# Fitting an antibody to adenosylmethionine decarboxylase

This site on adenosylmethionine decarboxylase posed a problem of mixed chemistry. Leucines, alanines and a proline lay among charged side chains, on a surface made of helices, loops and a short stretch of strand. An antibody had to cover the greasy parts without cutting polar groups off from water and leaving them unpaired.

The target sequence was: MIHAVYDMTGCDLATLSGEQLMAAMRDTALLLGCTIRTQLIEPFQPHGATCVLVLAESHILVSTWPESGLAHLDVFTCRADVDPDEAIGPLLAALGGQVRNAQRVPRLAPE

The starting antibody Fv was: VH: QITLKESGPTLVKPTQTLTLTCTVSGFDLAKFLIHWIRQPPGKALEWLGVIFGPSSIHYNAAFMSRLTITKDNSKNQVVLTMNNMDPVDTATYYCARVEIIIGFFAYWGQGTLVTVSS VL: DIQMTQSPSSLSASVGDRVTITCKASQDILNILAWYQQKPGKAPKLLIYDASIRFTGVPDRFSGSGYGTDFTFTISSLQPEDIATYFCQQYVSIPWTFGQGTKLEIK

The two are predicted to dock like this:
Amino acid sequence: MIHAVYDMTGCDLATLSGEQLMAAMRDTALLLGCTIRTQLIEPFQPHGATCVLVLAESHILVSTWPESGLAHLDVFTCRADVDPDEAIGPLLAALGGQVRNAQRVPRLAPE
Amino acid sequence: QITLKESGPTLVKPTQTLTLTCTVSGFDLAKFLIHWIRQPPGKALEWLGVIFGPSSIHYNAAFMSRLTITKDNSKNQVVLTMNNMDPVDTATYYCARVEIIIGFFAYWGQGTLVTVSS
Amino acid sequence: DIQMTQSPSSLSASVGDRVTITCKASQDILNILAWYQQKPGKAPKLLIYDASIRFTGVPDRFSGSGYGTDFTFTISSLQPEDIATYFCQQYVSIPWTFGQGTKLEIK
Repeated sequence: MIHAVYDMTGCDLATLSGEQLMAAMRDTALLLGCTIRTQLIEPFQPHGATCVLVLAESHILVSTWPESGLAHLDVFTCRADVDPDEAIGPLLAALGGQVRNAQRVPRLAPE
Repeated sequence: QITLKESGPTLVKPTQTLTLTCTVSGFDLAKFLIHWIRQPPGKALEWLGVIFGPSSIHYNAAFMSRLTITKDNSKNQVVLTMNNMDPVDTATYYCARVEIIIGFFAYWGQGTLVTVSS
Repeated sequence: DIQMTQSPSSLSASVGDRVTITCKASQDILNILAWYQQKPGKAPKLLIYDASIRFTGVPDRFSGSGYGTDFTFTISSLQPEDIATYFCQQYVSIPWTFGQGTKLEIK
């Protein structure tokens, strides 16, 4: 199981709605081959949002900070056959910035 | 402004390989998923697969043994290859892109009818 | 695979009538469902997404509702240009699947 985290800077977030961000997260879920279970858009005041996409045995979480051009991406997947770096392309395209930090945390599988 | 157009043969013999090209314009192909979907005459639409990049491809399991999708961003083209065609594969084939705001198929090619017969 | 079953398969109604079409999913798909209109020889046209939200430019007479497994699409006052086949689609899991369609005619 892989837990991948990404910090993005220089993102173009001024006109990116939570719904647009969720659409890009669904595209990442599609590329991971995962079934969608729950989706949540939680807006911040005055700007930005946290978006959560719960997948069967996986999740995607994105938080945005428009004033800083910052986004935090969190991809947790039990799919060993799909590289998270390959699946987040739609998110990177929607956010517009560049990855500054990336880390992978291997997680123990259930059993 | 956003357009997709399918091209390729309209008649294929059984056992032959079908190759269809989706040519796009009005958007940066490198940043979008392109889907292939087909519709047999009088029947429901069938999703075939999706490509974002060389390592970001998913196929419908029912077709994956004979289906290949490739993407050439420099040519604005996505190519569907389906081996071992059979008369039951007679359908209108579409390429499609989702609308970025909503994530559903708002942009479709006009479709191309492919007939598989002797 | 998630099967999408529509009812009825065909429907005949008069201009001005209220038309209702249903779609049932074989498992829970939340509200992650779209409705399309397709006229003969044409590509599908998106009408409703997320079960109930009209796509840009879609007239107010088109509406949708539902959550989970049971979904409804309604035309509040049928117009002559609404002659088409209508179908639903789920997008919670691959393969993405479509209803078999409902053919709508004016009598």

No experiments were involved, so all structures and binding effects are computational predictions. Residues are numbered sequentially along each chain, not by an antibody scheme, and antibody residues are labelled heavy or light. Each variant was compared with the working design, the best one up to that point.

## 1. Heavy I101->L

Here heavy I101->L raised predicted binding. Both residues rested against target Q20 from CDR-H3, so the new contacts lay elsewhere: heavy S55 hydrogen-bonded to target E86, light L30 met target T38, and light V92 packed against target I36. Moving the side chain's branch away from the backbone may have let the antibody settle more comfortably. The leucine was carried forward.

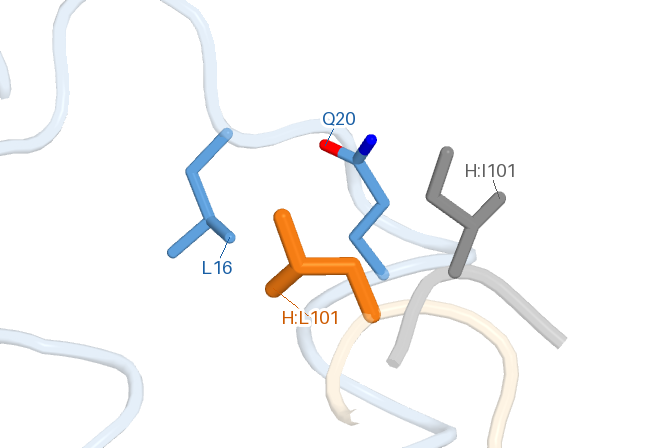
Heavy I101->L is shown near target L16 and Q20, with the old side chain in gray, the new one in orange and target residues in blue. Here and below, any dashes link polar atoms that lie close in one sampled model; the text goes by what most predictions agree on, which may be fewer bonds.

## 2. Light V92->Y

If tested, light V92->Y was expected to finish far behind the working design. This CDR-L3 valine had both packed against target I36 and shared a backbone-to-backbone hydrogen bond with it. The tyrosine variant could not be placed reliably. Paired backbones hold two chains close together, which perhaps left too little room for an aromatic ring.

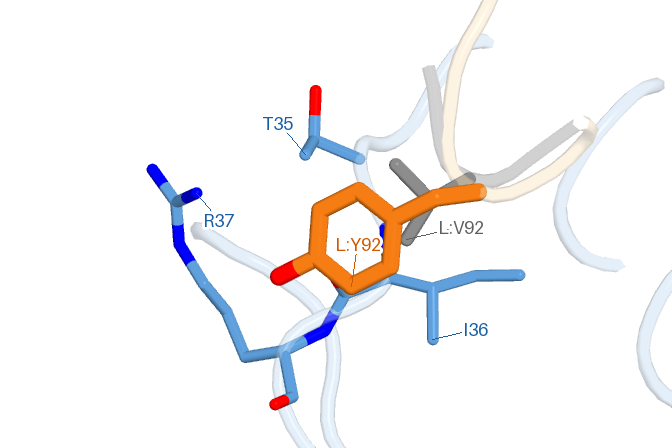
Light V92->Y is laid onto the earlier design's pose beside target T35, I36 and R37.

## 3. Light I32->T

In the light I32->T variant, the antibody's modelled hold on the target was much weaker. Isoleucine in CDR-L1 had nestled against target R26, I36 and Q39, whereas threonine gave no trustworthy binding geometry. Being shorter and more polar, it probably fitted that surface poorly, since even arginine and glutamine offer hydrocarbon stems for packing.

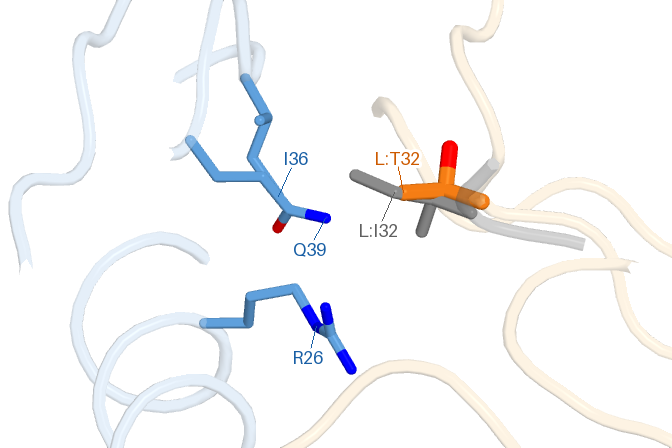
Light I32->T is overlaid on the earlier design's pose with target R26, I36 and Q39.

## 4. Light L30->V

After light L30->V, binding was tentatively predicted to fall sharply. The CDR-L1 leucine had reached T38 on the target's strand, but with valine the arrangement of the complex became uncertain. Both side chains are hydrophobic, so leucine's length and shape seemed to matter beyond greasiness alone.

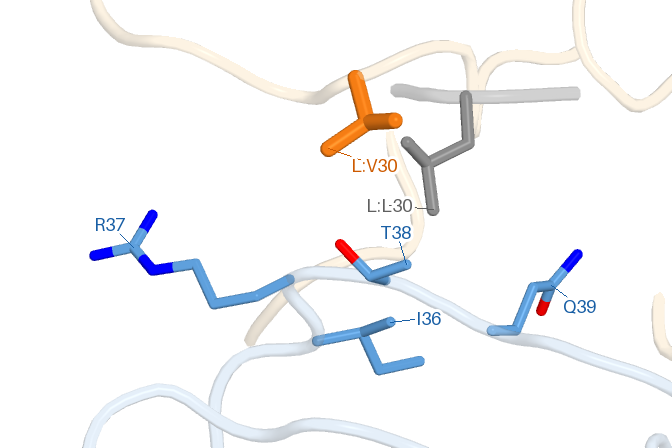
Light L30->V appears alongside target I36, R37, T38 and Q39.

## 5. Heavy S55->T

The computed outcome of heavy S55->T was an improvement in binding. Serine in CDR-H2 had hydrogen-bonded to target E86. Threonine kept that bond, engaged the same glutamate through its own backbone, and bonded to the backbone of target D83. A side chain somewhat larger than serine may have seated the loop better on this acidic patch. Threonine joined the working design.

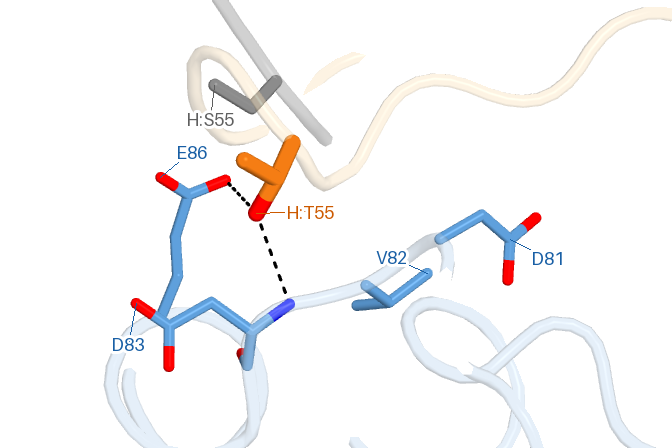
Heavy S55->T is shown with target D81, V82, D83 and E86.

## 6. Heavy S56->G / light S93->L / light I94->Y

Benchmarked against the working design, heavy S56->G / light S93->L / light I94->Y ranked far lower for predicted binding. Heavy S56 had touched target L31 and E86 and hydrogen-bonded to the latter, while glycine merely grazed the leucine. Light S93 had bonded to target T35, but its replacement lacked a hydroxyl and only brushed that area.

Light Y94 lay more firmly against target L30 than isoleucine had, although heavy L33 and V50 lost contact with that residue. The missing hydrogen bonds were a plausible cost, but no single substitution could be blamed.

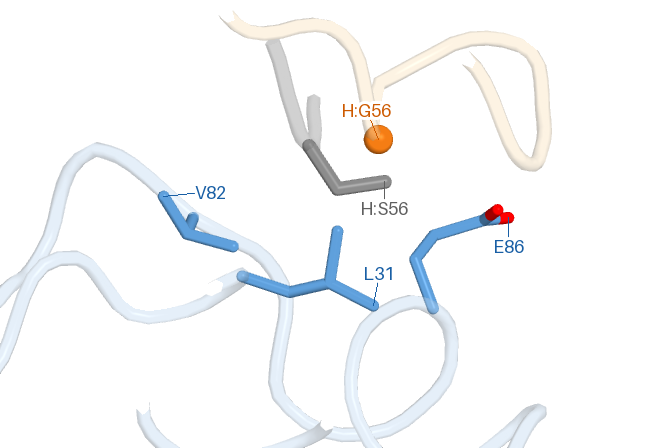
Heavy S56->G is shown beside target L31, V82 and E86.

## 7. Heavy S56->N

Here heavy S56->N greatly lowered predicted binding. Asparagine kept the packing against target L31 and E86 and a hydrogen bond to the glutamate, but lost the bond made by its own backbone. Next door, heavy T55 lost its backbone-mediated bonds with target D83 and E86, and heavy F52 parted from target E86.

New contacts from heavy I102 to target R26 and light L30 to target R37 did not compensate. The larger amide may have nudged CDR-H2 out of position.

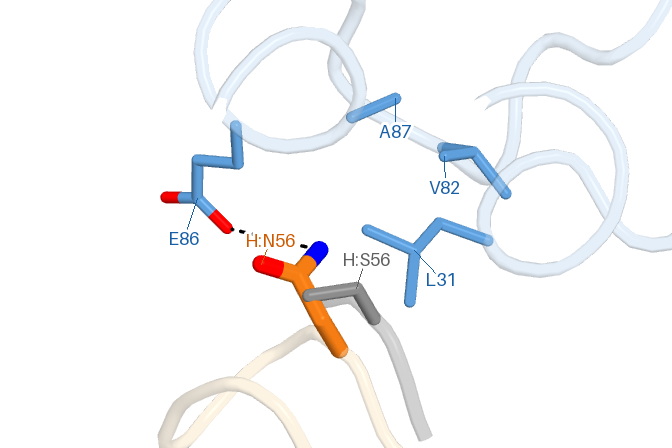
Heavy S56->N is drawn with target L31, V82, E86 and A87.

## 8. Light L30->H

In a test, light L30->H would be expected to trail the working design by a wide margin. Leucine by now lay across target T38 and Q39, and the histidine variant yielded no dependable pose. A flat, polar ring was probably a poor stand-in for a branched hydrocarbon against this strand.

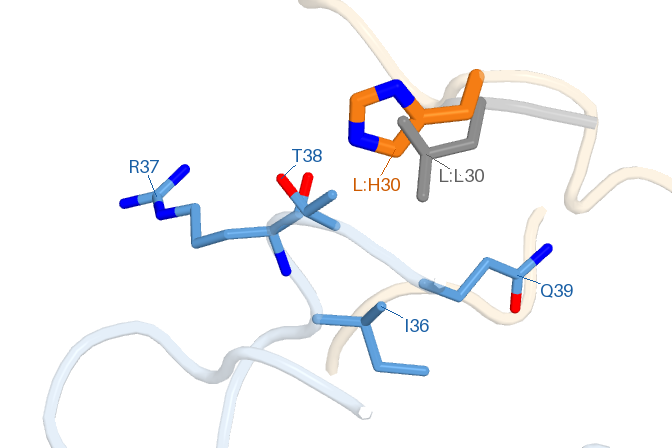
Light L30->H is laid onto the earlier design's pose next to target I36, R37, T38 and Q39.

## 9. Heavy G53->A

With heavy G53->A, the predicted grip on the target was far weaker. Glycine had only skimmed target E86, and alanine made no consistent contact, yet the neighbours shifted. Heavy T55 traded its backbone-mediated bonds with target D83 and E86 for packing against the glutamate, which heavy F52 no longer touched. Heavy S56 and I102 gained bonds to target E86 and R26, respectively.

Glycine permits backbone angles that other residues resist, so its likely role was to shape the CDR-H2 turn.

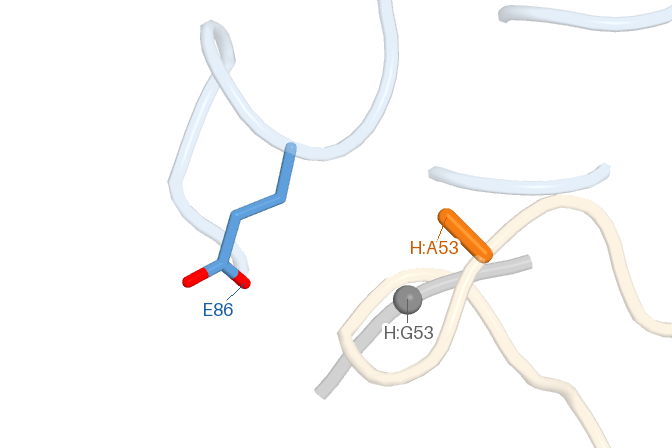
Heavy G53->A is shown near target E86.

## 10. Heavy P54->Y

Binding after heavy P54->Y was reduced, as a tentative prediction. Proline had made glancing contact with target E86, while tyrosine formed a backbone hydrogen bond to it. The contacts did not explain the decline, though proline's rigidity may have helped to hold the turn in shape.

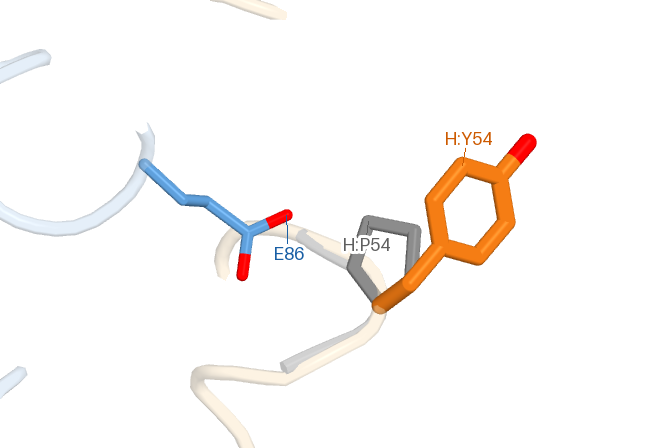
Heavy P54->Y appears beside target E86.

## 11. Light L30->K

The modelled result of light L30->K was a large loss of binding. Lysine gave up leucine's packing against target T38 and Q39 and only brushed target R37, another positive residue. Across the interface, heavy L33, F52 and T55 lost contacts, while others formed, including one between heavy K31 and target A93. Losing leucine's fit on the strand again seemed the likeliest cause, with charge repulsion a possible extra penalty.

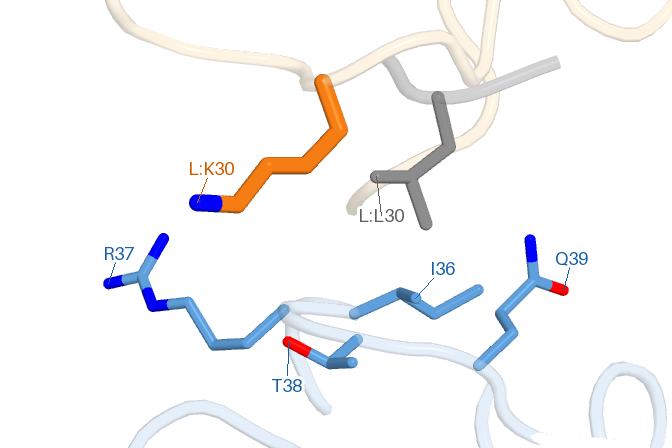
Light L30->K is shown with target I36, R37, T38 and Q39.

## 12. Heavy L101->F

Set against the working design, heavy L101->F ranked about equally for predicted binding. Leucine had contacted target Q20 and A94, and phenylalanine extended that reach to target L16. Heavy I100 also met target A94, while heavy T55 lost its bond to target D83. This spot apparently had room for a ring without rewarding it, and leucine stayed.

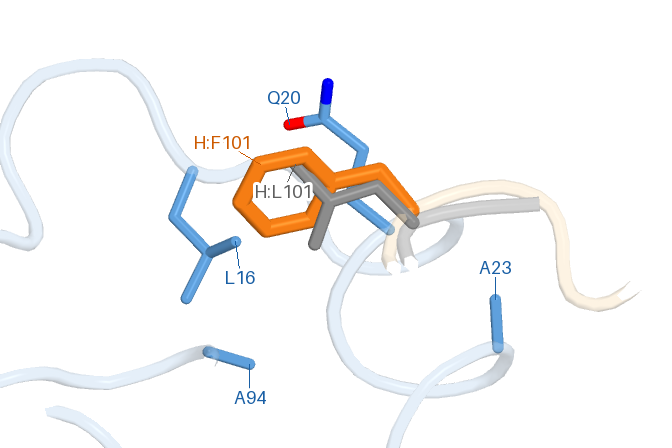
Heavy L101->F is drawn among target L16, Q20, A23 and A94.

## 13. Light I32->Y

Here light I32->Y cut predicted binding severely. In place of isoleucine's packing against target R26, I36 and Q39, there was no convincing bound arrangement. Since both the smaller threonine and the larger tyrosine had fared badly, the position appeared to favor a medium-sized, nonpolar side chain.

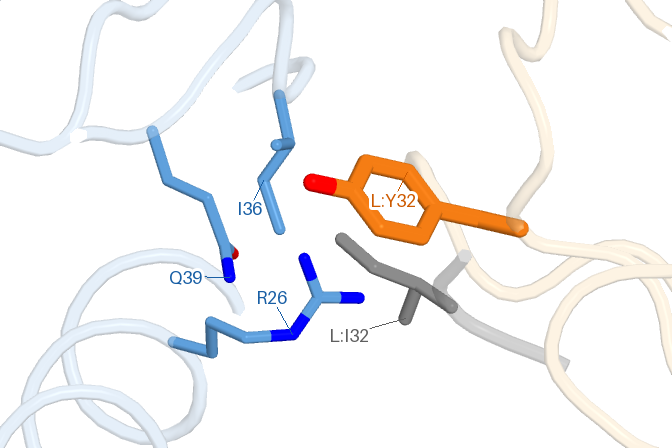
Light I32->Y is shown beside target R26, I36 and Q39.

## 14. Heavy S56->A / heavy H58->R / light Y91->I

If tested, heavy S56->A / heavy H58->R / light Y91->I was expected to come out far ahead of the working design. Heavy H58 had hydrogen-bonded to the backbone of target L30 and L31. Arginine bonded to that of target L31 and L32, kept the packing against target L31 and G33, and added a salt bridge to target D81, despite the nearby positive charge of target R79.

Heavy A56 lost serine's side-chain bond to target E86 but retained its packing and backbone bond. Light Y91 had leaned on target R26, whereas isoleucine only grazed target R26 and I36. Heavy L33 also lost contact with target L30.

Arginine's long reach to an acidic partner offered an attractive explanation, but no variant isolated it. All three substitutions were carried forward.

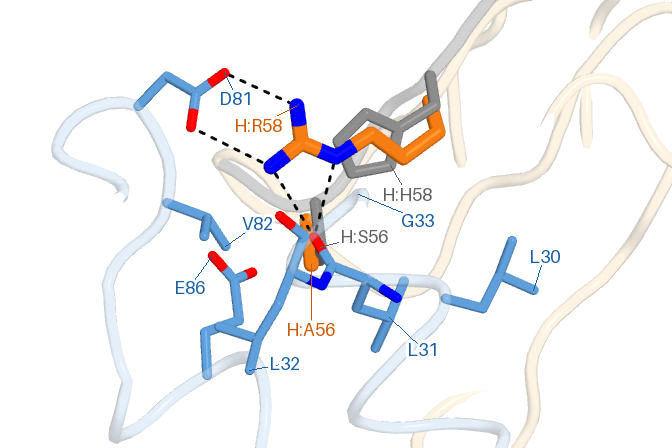
Heavy H58->R and heavy S56->A are shown with target L30, L31, L32, G33, D81, V82 and E86.

## 15. Heavy I102->Y

In the heavy I102->Y variant, the computed hold on the target was weaker. Both side chains made only faint contact with target A23 and R26 from CDR-H3, and in another loop heavy F52 lost its packing against target E86. The local contacts gave no clear reason for the drop.

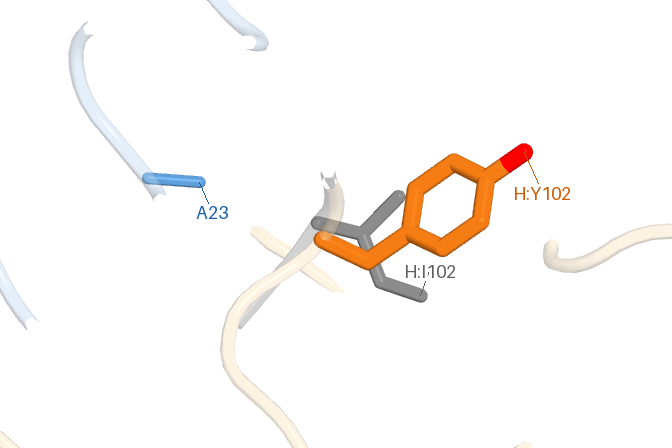
Heavy I102->Y is shown near target A23.

## 16. Heavy T55->H

After heavy T55->H, binding was tentatively predicted to stay about the same. Histidine replaced threonine's hydrogen bonds to target D83 and E86 with packing against the glutamate, and heavy F52 and A56 lost their contacts with it. The ring's extra surface may have compensated, suggesting that those particular bonds were dispensable in this setting. Threonine remained in the working design.

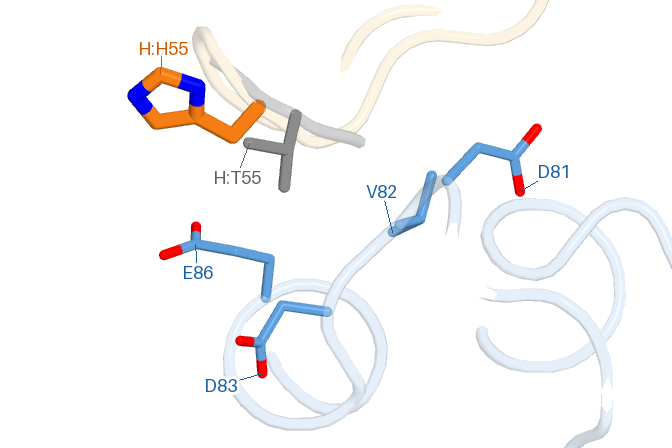
Heavy T55->H appears with target D81, V82, D83 and E86.

## 17. Heavy R58->G / light L30->I / light V92->E

Compared with the working design, heavy R58->G / light L30->I / light V92->E ranked much lower for predicted binding. Glycine kept none of arginine's contacts, including the salt bridge to target D81. Light I30 rested against target I36 and R37 instead of T38 and Q39. Light E92 preserved valine's contacts with target I36 and added a salt bridge to target R37.

Heavy W47 and light I94 gained packing against target L30, while light S93 lost its bond to target T35. Removing the arginine and reshaping the leucine could both have hurt, but the three effects could not be separated.

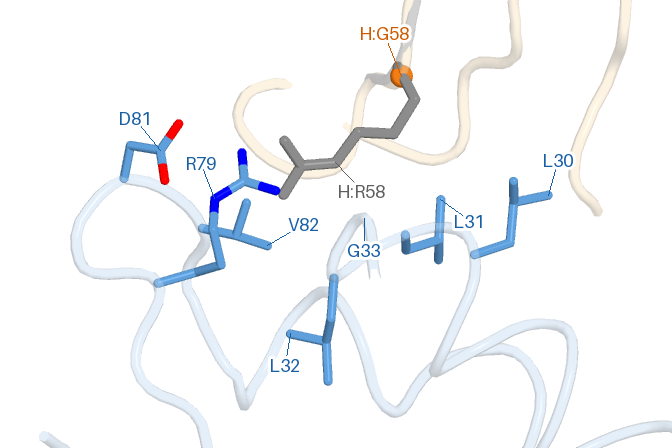
Heavy R58->G is drawn with target L30, L31, L32, G33, R79, D81 and V82.

## The best design

Variant 14 was the best overall, with a confidently modelled interface and far better predicted binding than the start. It carried heavy S55->T / S56->A / H58->R / I101->L and light Y91->I.

Its sequence was: VH: QITLKESGPTLVKPTQTLTLTCTVSGFDLAKFLIHWIRQPPGKALEWLGVIFGPTAIRYNAAFMSRLTITKDNSKNQVVLTMNNMDPVDTATYYCARVEILIGFFAYWGQGTLVTVSS VL: DIQMTQSPSSLSASVGDRVTITCKASQDILNILAWYQQKPGKAPKLLIYDASIRFTGVPDRFSGSGYGTDFTFTISSLQPEDIATYFCQQIVSIPWTFGQGTKLEIK

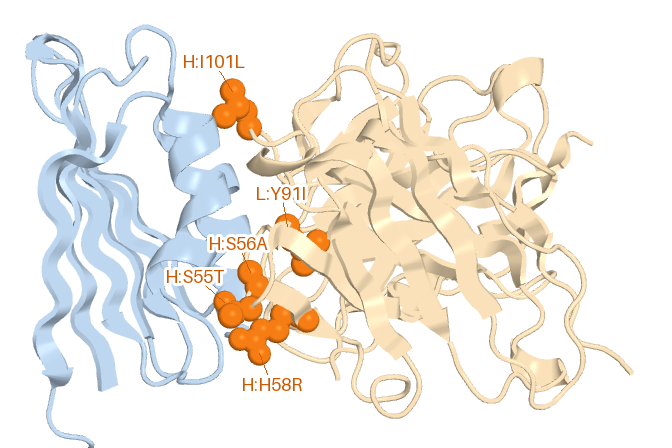
The whole final complex is shown with the target in pale blue, the antibody in pale orange and the side chains that differ from the start as orange spheres.

## What this target wanted

The predictions favored a hydrophobic core with well-placed polar partners around it. Heavy L33, V50 and F52, with light W96, covered the patch around target L30, L31 and P90, and heavy I100 extended the cover to target A93 and A94. Near target Q20, heavy position 101 did about equally well with leucine or phenylalanine.

On the acidic side, the favored combination had arginine at heavy 58, reaching target D81 and nearby backbone, and a small residue at heavy 56. Heavy 55 accepted threonine or histidine, while heavy G53 and P54 were better left alone.

Along the target's strand, the predictions preferred closely fitted aliphatic side chains: leucine at light 30, isoleucine at light 32 and valine at light 92, whose backbone paired with target I36. Light N31 and S93 supplied hydrogen bonds to target Q39 and T35, and light D50 formed a salt bridge with target R26, though none of these three was varied alone.

By these predictions, the changes to avoid were a different shape or polarity at light 30 and 32, tyrosine at light 92 or heavy 102, and asparagine at heavy 56. An added hydrogen bond or salt bridge did not ensure better predicted binding when the existing fit was altered to make it.